# Side-chain swaps in a minibinder against a recombinase

The binder covers a patch of loops and adjoining helices on a recombinase from Gammaproteobacteria. This surface mixes nonpolar side chains, including leucine and tryptophan, with polar groups that can form hydrogen bonds.

Target sequence: MNKADKARFDALTDQGCIVCRLVLSVWTPPDIHHLRSGVGMGQRSGHERTIPLCHTHHQGQWGIHAMGTRAWEAHFGYSEERLLTITNALLRGEQCEA

Starting binder, 85 residues: MKFLSKKVMKNDEFKFYHNTYQKSKNIYLAELIIVPKSEEDKEKFKLINGEPKEIIIVEVTKEEDAEDPVLEEIQKFLIEYKKNQ

Backbone model:
């Protein structure tokens, strides 16, 4: 992992779970989730296609891995791609508060 | 009862602590402790062991099931807090 990837992941960790931020306005400690949408069988999701998700929203019973991407997006009202866009905007210091 | 884990969450007004305990086989307690940060908010909370806080306990049958109800209780608390502002 290069310096840019580590800097991104550190910044995502400081940002907190993007779902808790948007839905609850609460910081929760996140894991780094590599987007599953837009990836073919070739497994090409890179380190730039990552968003911060707490355990509940990542691997818990209401997490994207437990629910599956389509059900998860329907439940929370955000696509992975939209969450990635918001995440990146926040990293750039933009005011993208939902 | 056996302590298993502690997780810290927060916003501008509160710290939230999620402690998980195993009460017995297949019975776990998720303890949510809500701690106000400002002196103004502290005055509105009851003192528990001399400290202003609120404690909410949820029982689950699997350790991994504890987090969702804790987040739900945080959401309910924050909705009620905003009504009283």

All structures and binding effects here are computed by a model that predicts structure, and none is measured in a laboratory. Each trial makes swaps in the incumbent, the best binder so far, and is compared with it. Residues belong to the binder unless marked as the target's.

## K7R and N11D

What do K7R and N11D do to the first strand, where K7 rests on target P29 and N11 grazes target S25 and V26?

Predicted affinity decreases sharply, and the binder has no reliable placement. Arginine keeps the positive charge and aspartate adds a negative one, but their effects cannot be separated.

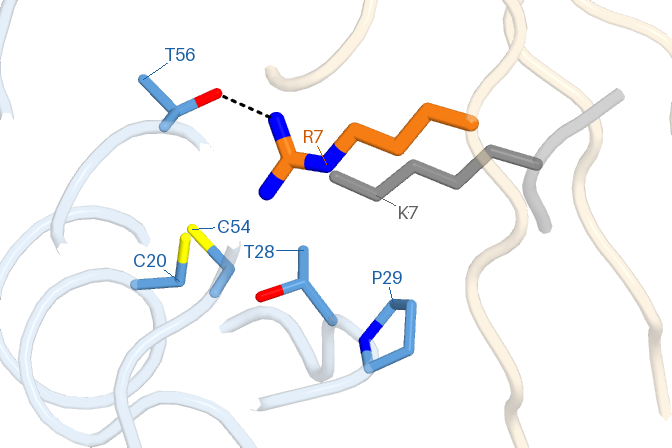
K7R near target T28 and P29, with the old side chain gray, the new one orange and target residues blue. Only one of the repeated predictions is pictured each time, with dashes for its possible hydrogen bonds; only those that persist from model to model count as bonds in the text.

## K10L, F16W and L71I

K10 lies against target W27, backbone bonded to backbone, F16 brushes target V26, and L71 nestles against target C20, L24 and T56. How do K10L, F16W and L71I fare?

They are predicted to impair binding severely, leaving the new contacts uncertain. Isoleucine branches closer to the backbone than leucine and may fit this helical site poorly.

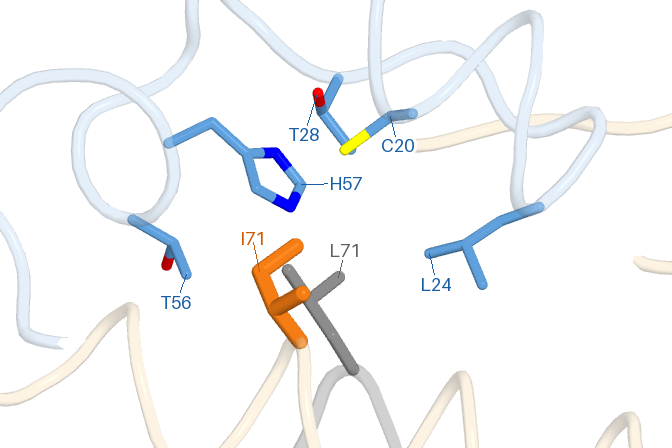
L71I beside target C20, L24 and T56.

## E67S and L71Q

What follows from E67S and L71Q in the second helix, where E67 hydrogen-bonds to target T56 and L71 covers target C20, L24 and T56?

The pair is expected to reduce affinity greatly. No dependable complex emerges, but serine may fall short of the threonine, and glutamine brings a polar amide to a largely nonpolar patch.

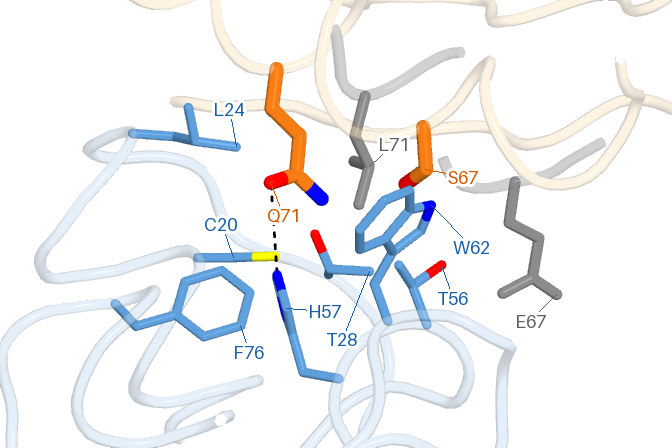
L71Q and E67S with target C20, L24, T56 and W62.

## N11I, D68E and I74N

N11 and I74 both skim target V26, while D68 hydrogen-bonds to target W62 and leans on it. What comes of N11I, D68E and I74N?

This set is predicted to be very harmful, and its binding position is unresolved. Glutamate's extra carbon could misplace the acid group, though either accompanying swap could be responsible.

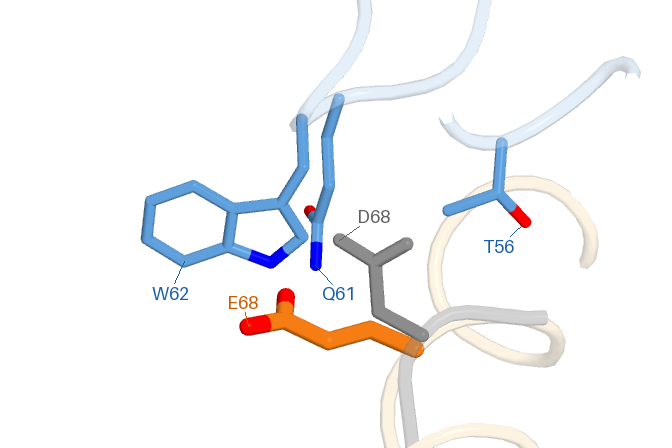
D68E, overlaid on the earlier pose, near target T56, Q61 and W62.

## M9L, E67Y and L71S

M9 sits against target T28, and E67 and L71 share target T56. How does the binder respond to M9L, E67Y and L71S?

Its predicted affinity decreases steeply, with no trustworthy arrangement of the chains. Small, polar serine probably cannot cover the surface that leucine does.

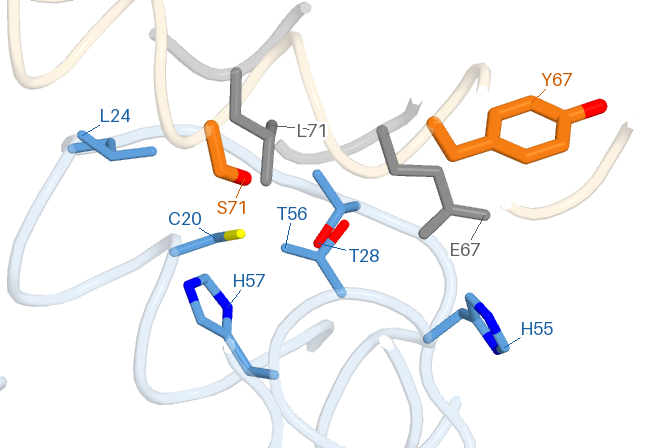
L71S and E67Y among target C20, L24, H55 and T56.

## E67S and I74F

What if E67S replaces a hydrogen-bond partner of target T56, while I74F enlarges a helix residue just touching target V26?

The swaps are predicted to diminish binding greatly. Without a credible bound structure, lost hydrogen bonds and crowding by the ring both remain guesses.

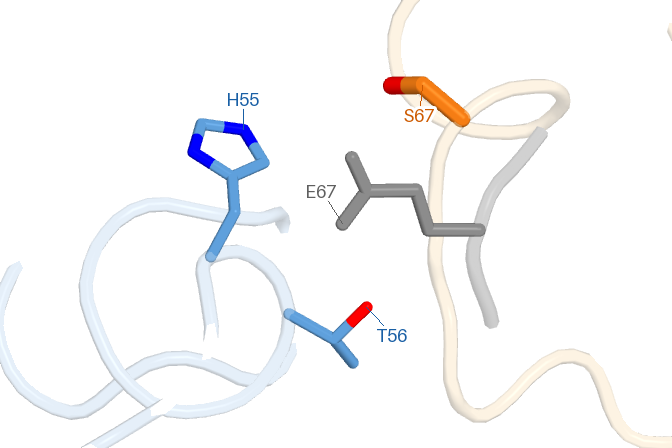
E67S, overlaid on the earlier pose, beside target H55 and T56.

## D65E and Q75L

On the second helix, D65 grazes target Q61 and Q75 lies against target L24. Where do D65E and Q75L lead?

They are expected to reduce affinity substantially, and the binder's position becomes doubtful. Pairing leucine with leucine looks chemically reasonable, so the contacts offer no explanation.

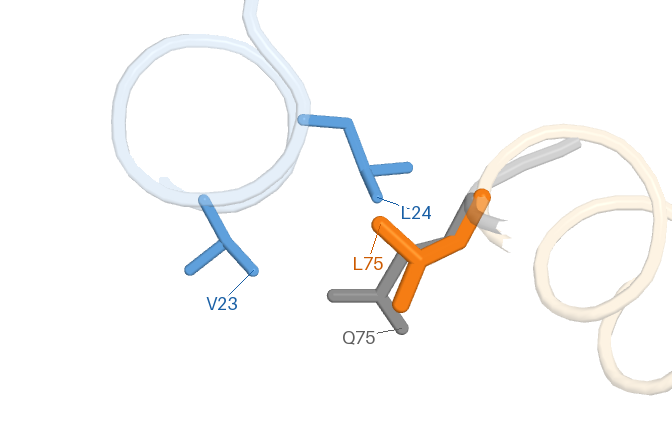
Q75L next to target V23 and L24.

## M9F and K46I

M9 meets target T28, whereas loop residue K46 has no lasting partner on the target. What is the effect of M9F and K46I?

Predicted affinity decreases, and the new interface is uncertain. A rigid ring may adapt to this spot less readily than flexible methionine.

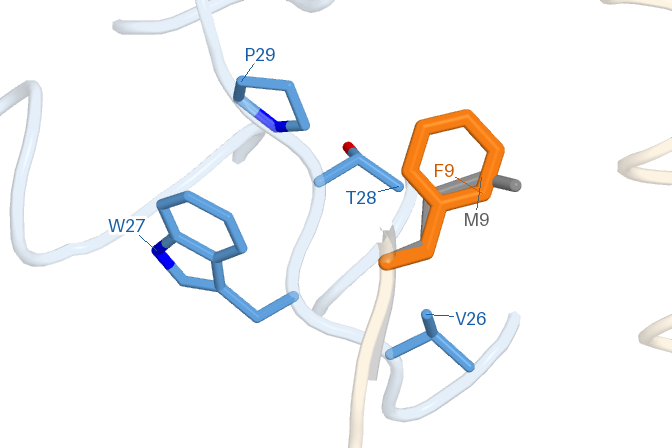
M9F along target V26, W27, T28 and P29.

## K10Y and I55T

K10 pairs with target W27, and I55, in the fourth strand, makes no steady target contact. What happens with K10Y and I55T?

They are predicted to improve binding, and both enter the new incumbent. Y10 keeps the backbone hydrogen bond and the packing with target W27, while T55 stays unengaged. An aromatic ring may suit the tryptophan, although tyrosine is not tested alone.

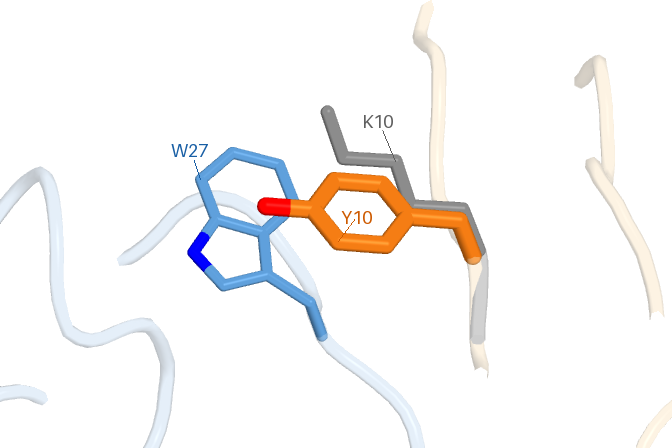
K10Y beside target W27.

## Y10Q and E67S

Y10 lies on target W27, and E67 now only skims target C54, H55 and T56. How do Y10Q and E67S compare?

The combination is predicted to be harmful. Q10 retains the backbone bond but loses the packing, and S67 merely brushes target T56. This suggests that side-chain contact with the tryptophan adds something beyond backbone pairing.

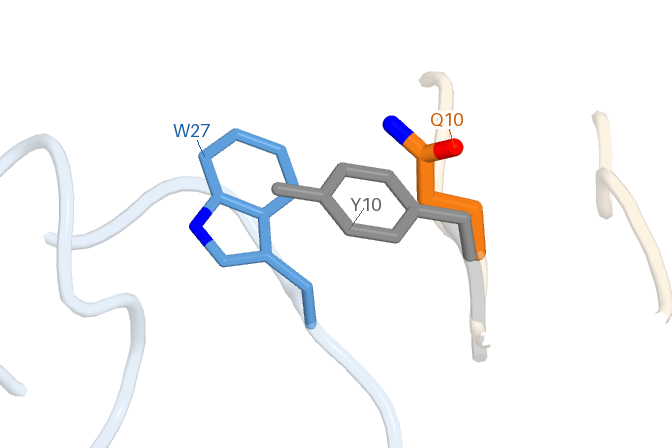
Y10Q next to target W27.

## N11K and E67N

What do N11K and E67N bring, given that N11 lightly touches target S25 and V26, and E67 target C54 through T56?

They are predicted to impair binding heavily, and no reliable complex results. Such faint original contacts do not explain so large a loss.

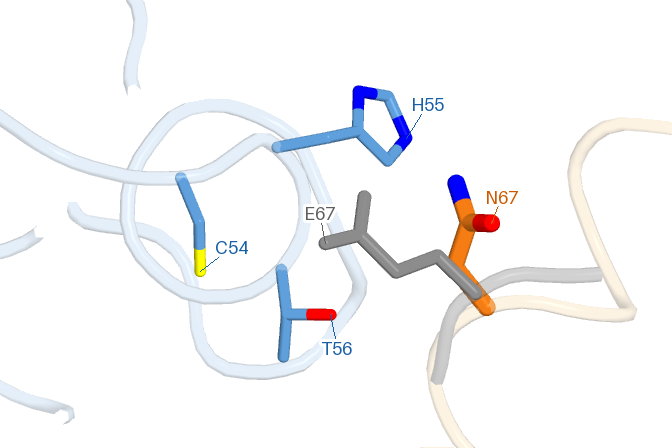
E67N, overlaid on the earlier pose, near target C54, H55 and T56.

## N11S, E72L and K82R

N11 grazes target S25 and V26, E72 scarcely reaches target W62, and K82, late in the second helix, has no steady target contact. What comes of N11S, E72L and K82R?

Predicted affinity increases, and all three are carried forward. S11 remains peripheral, L72 settles against target W62, and R82 hydrogen-bonds to the backbone of target L24. A nonpolar partner for tryptophan and arginine's long reach plausibly both contribute.

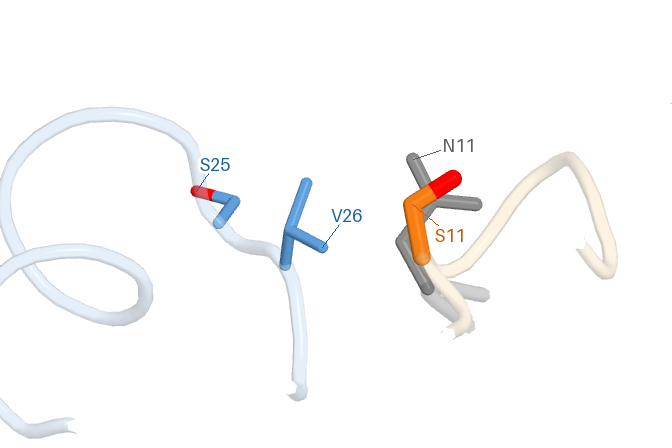
N11S beside target S25 and V26.

## K7V and R82H

With K7 resting on target P29 and R82 bonded to the backbone of target L24, how do K7V and R82H fare?

They are expected to reduce affinity sharply. V7 still meets the proline, but H82 loses contact, probably because it is too short. Elsewhere, E64 replaces E67 against target H55 and gains a hydrogen bond there.

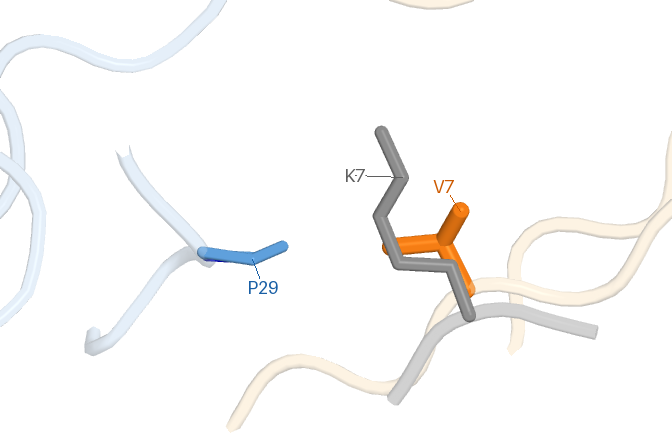
K7V next to target P29.

## V8H and S11T

In the first strand, V8 skims target W27 and P29, and S11 target S25 and V26. What follows from V8H and S11T?

The pair is predicted to diminish binding strongly. H8 keeps the same light contacts and T11 lies more closely on target V26, so the contacts leave this loss unexplained.

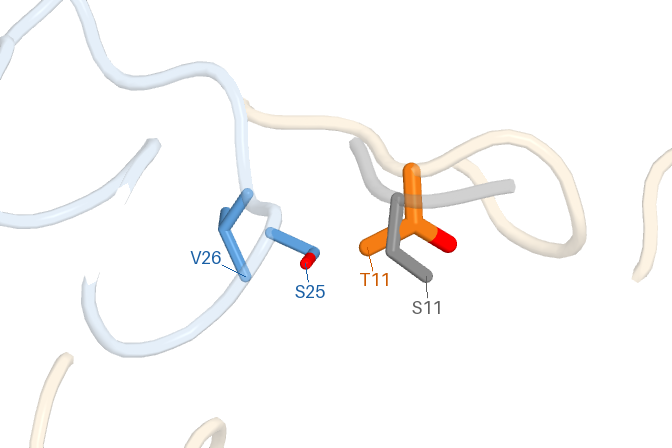
S11T near target S25 and V26.

## D68E and L71F

D68 now hydrogen-bonds to target T56 and the backbone of target Q61, while L71 covers target C20 and T56. What do D68E and L71F do?

Predicted affinity decreases greatly. E68 bonds to target W62 instead, and F71 lies against target C20, L24 and H57. Both leave target T56, suggesting that larger side chains fit poorly around it.

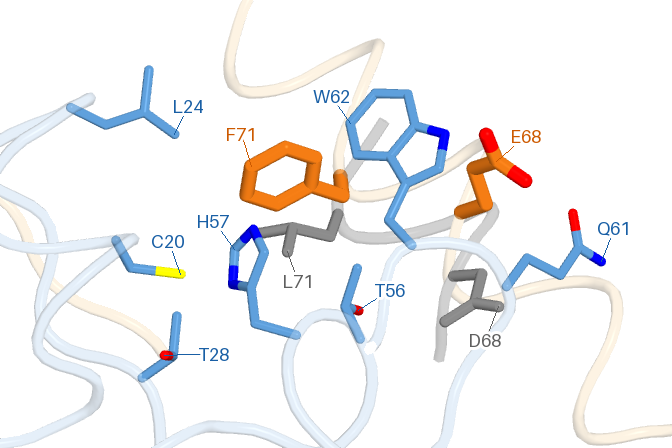
L71F and D68E among target C20, L24, T56, H57 and W62.

## Y10K and L72S

Y10 and L72 each lean on a target tryptophan, W27 and W62 respectively. Where do Y10K and L72S lead?

They are predicted to be harmless but bring no clear gain, so the incumbent stays. K10 keeps both backbone bond and packing, while S72 loses contact. New hydrogen bonds from E64 to target H55 and from E67 to target T56 may compensate.

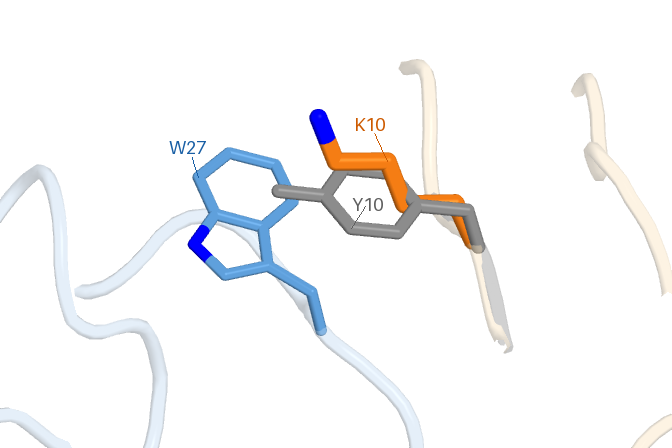
Y10K beside target W27.

## L71M and L78K

L71 sits on target C20 and T56, and L78, farther along the helix, brushes target L24 and V26. How does the binder respond to L71M and L78K?

The swaps are predicted to impair binding. M71 adds target T28, K78 and F16 meet target V26, and K78 bonds to the backbone of target L24. However, R82 loses its bond to that backbone and D68 its packing against target T56, which may outweigh the gains.

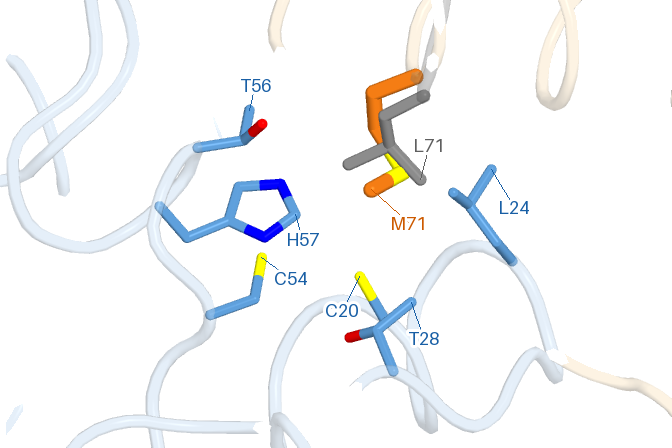
L71M with target C20, T28 and T56.

## Y10D and R82E

What if Y10D and R82E put acids at the positions that engage target W27 and the backbone of target L24?

They are predicted to be highly harmful, leaving no dependable placement. Aspartate offers tryptophan little packing surface, and glutamate cannot donate a hydrogen bond as arginine does, so both may contribute.

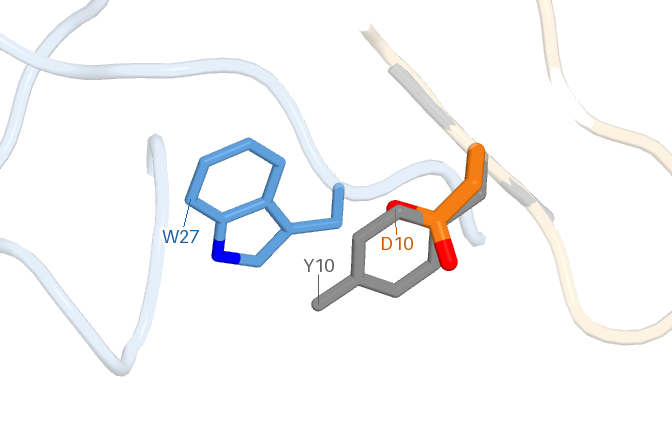
Y10D next to target W27.

## F14H and E67H

F14, in the second strand, has no lasting target contact, while E67 rests against target H55. What is the effect of F14H and E67H?

Together they are predicted to boost binding, and both are kept. H14 stays unengaged, H67 still meets target H55, and L71 regains target L24. Contact between histidine rings may help, but neither swap is isolated.

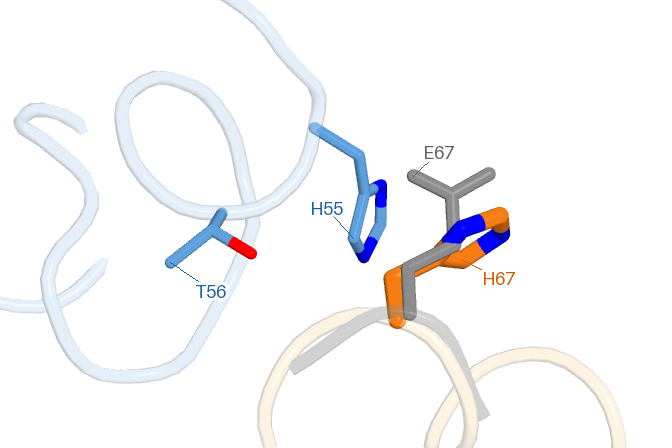
E67H beside target H55 and T56.

## What the predictions favor

The best design carries K10Y, N11S, F14H, I55T, E67H, E72L and K82R. Its predicted affinity is far above that of the start, and its interface is modelled with confidence.

Final sequence: MKFLSKKVMYSDEHKFYHNTYQKSKNIYLAELIIVPKSEEDKEKFKLINGEPKETIIVEVTKEEDAHDPVLLEIQKFLIEYRKNQ

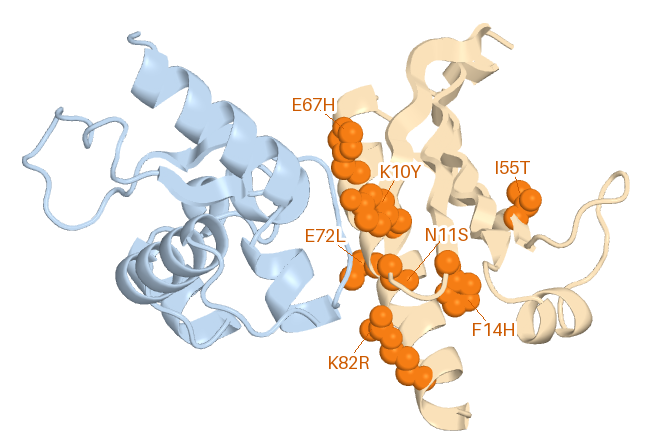
The whole final complex, with the target pale blue, the binder pale orange and side chains that differ from the start as orange spheres.

The predictions favor a strand along target V26 to P29, with contacts from K7, M9, Y10 and S11. Position 10 pairs its backbone with target W27 and appears to need a side chain that also lies against it, as tyrosine and lysine do.

On the helix, they favor a short acid at 68 for target T56 and Q61, leucine at 71 for target C20, L24 and T56, and a long hydrogen-bond donor, arginine, at 82 for the backbone of target L24. H67, L72 and Q75 add packing against target H55, W62 and L24 respectively, though L72 seems dispensable.

Because swaps always come in groups, the warnings are tentative. The predictions argue against replacing L71, lengthening D68, putting serine at 67, or placing histidine or an acid at 82.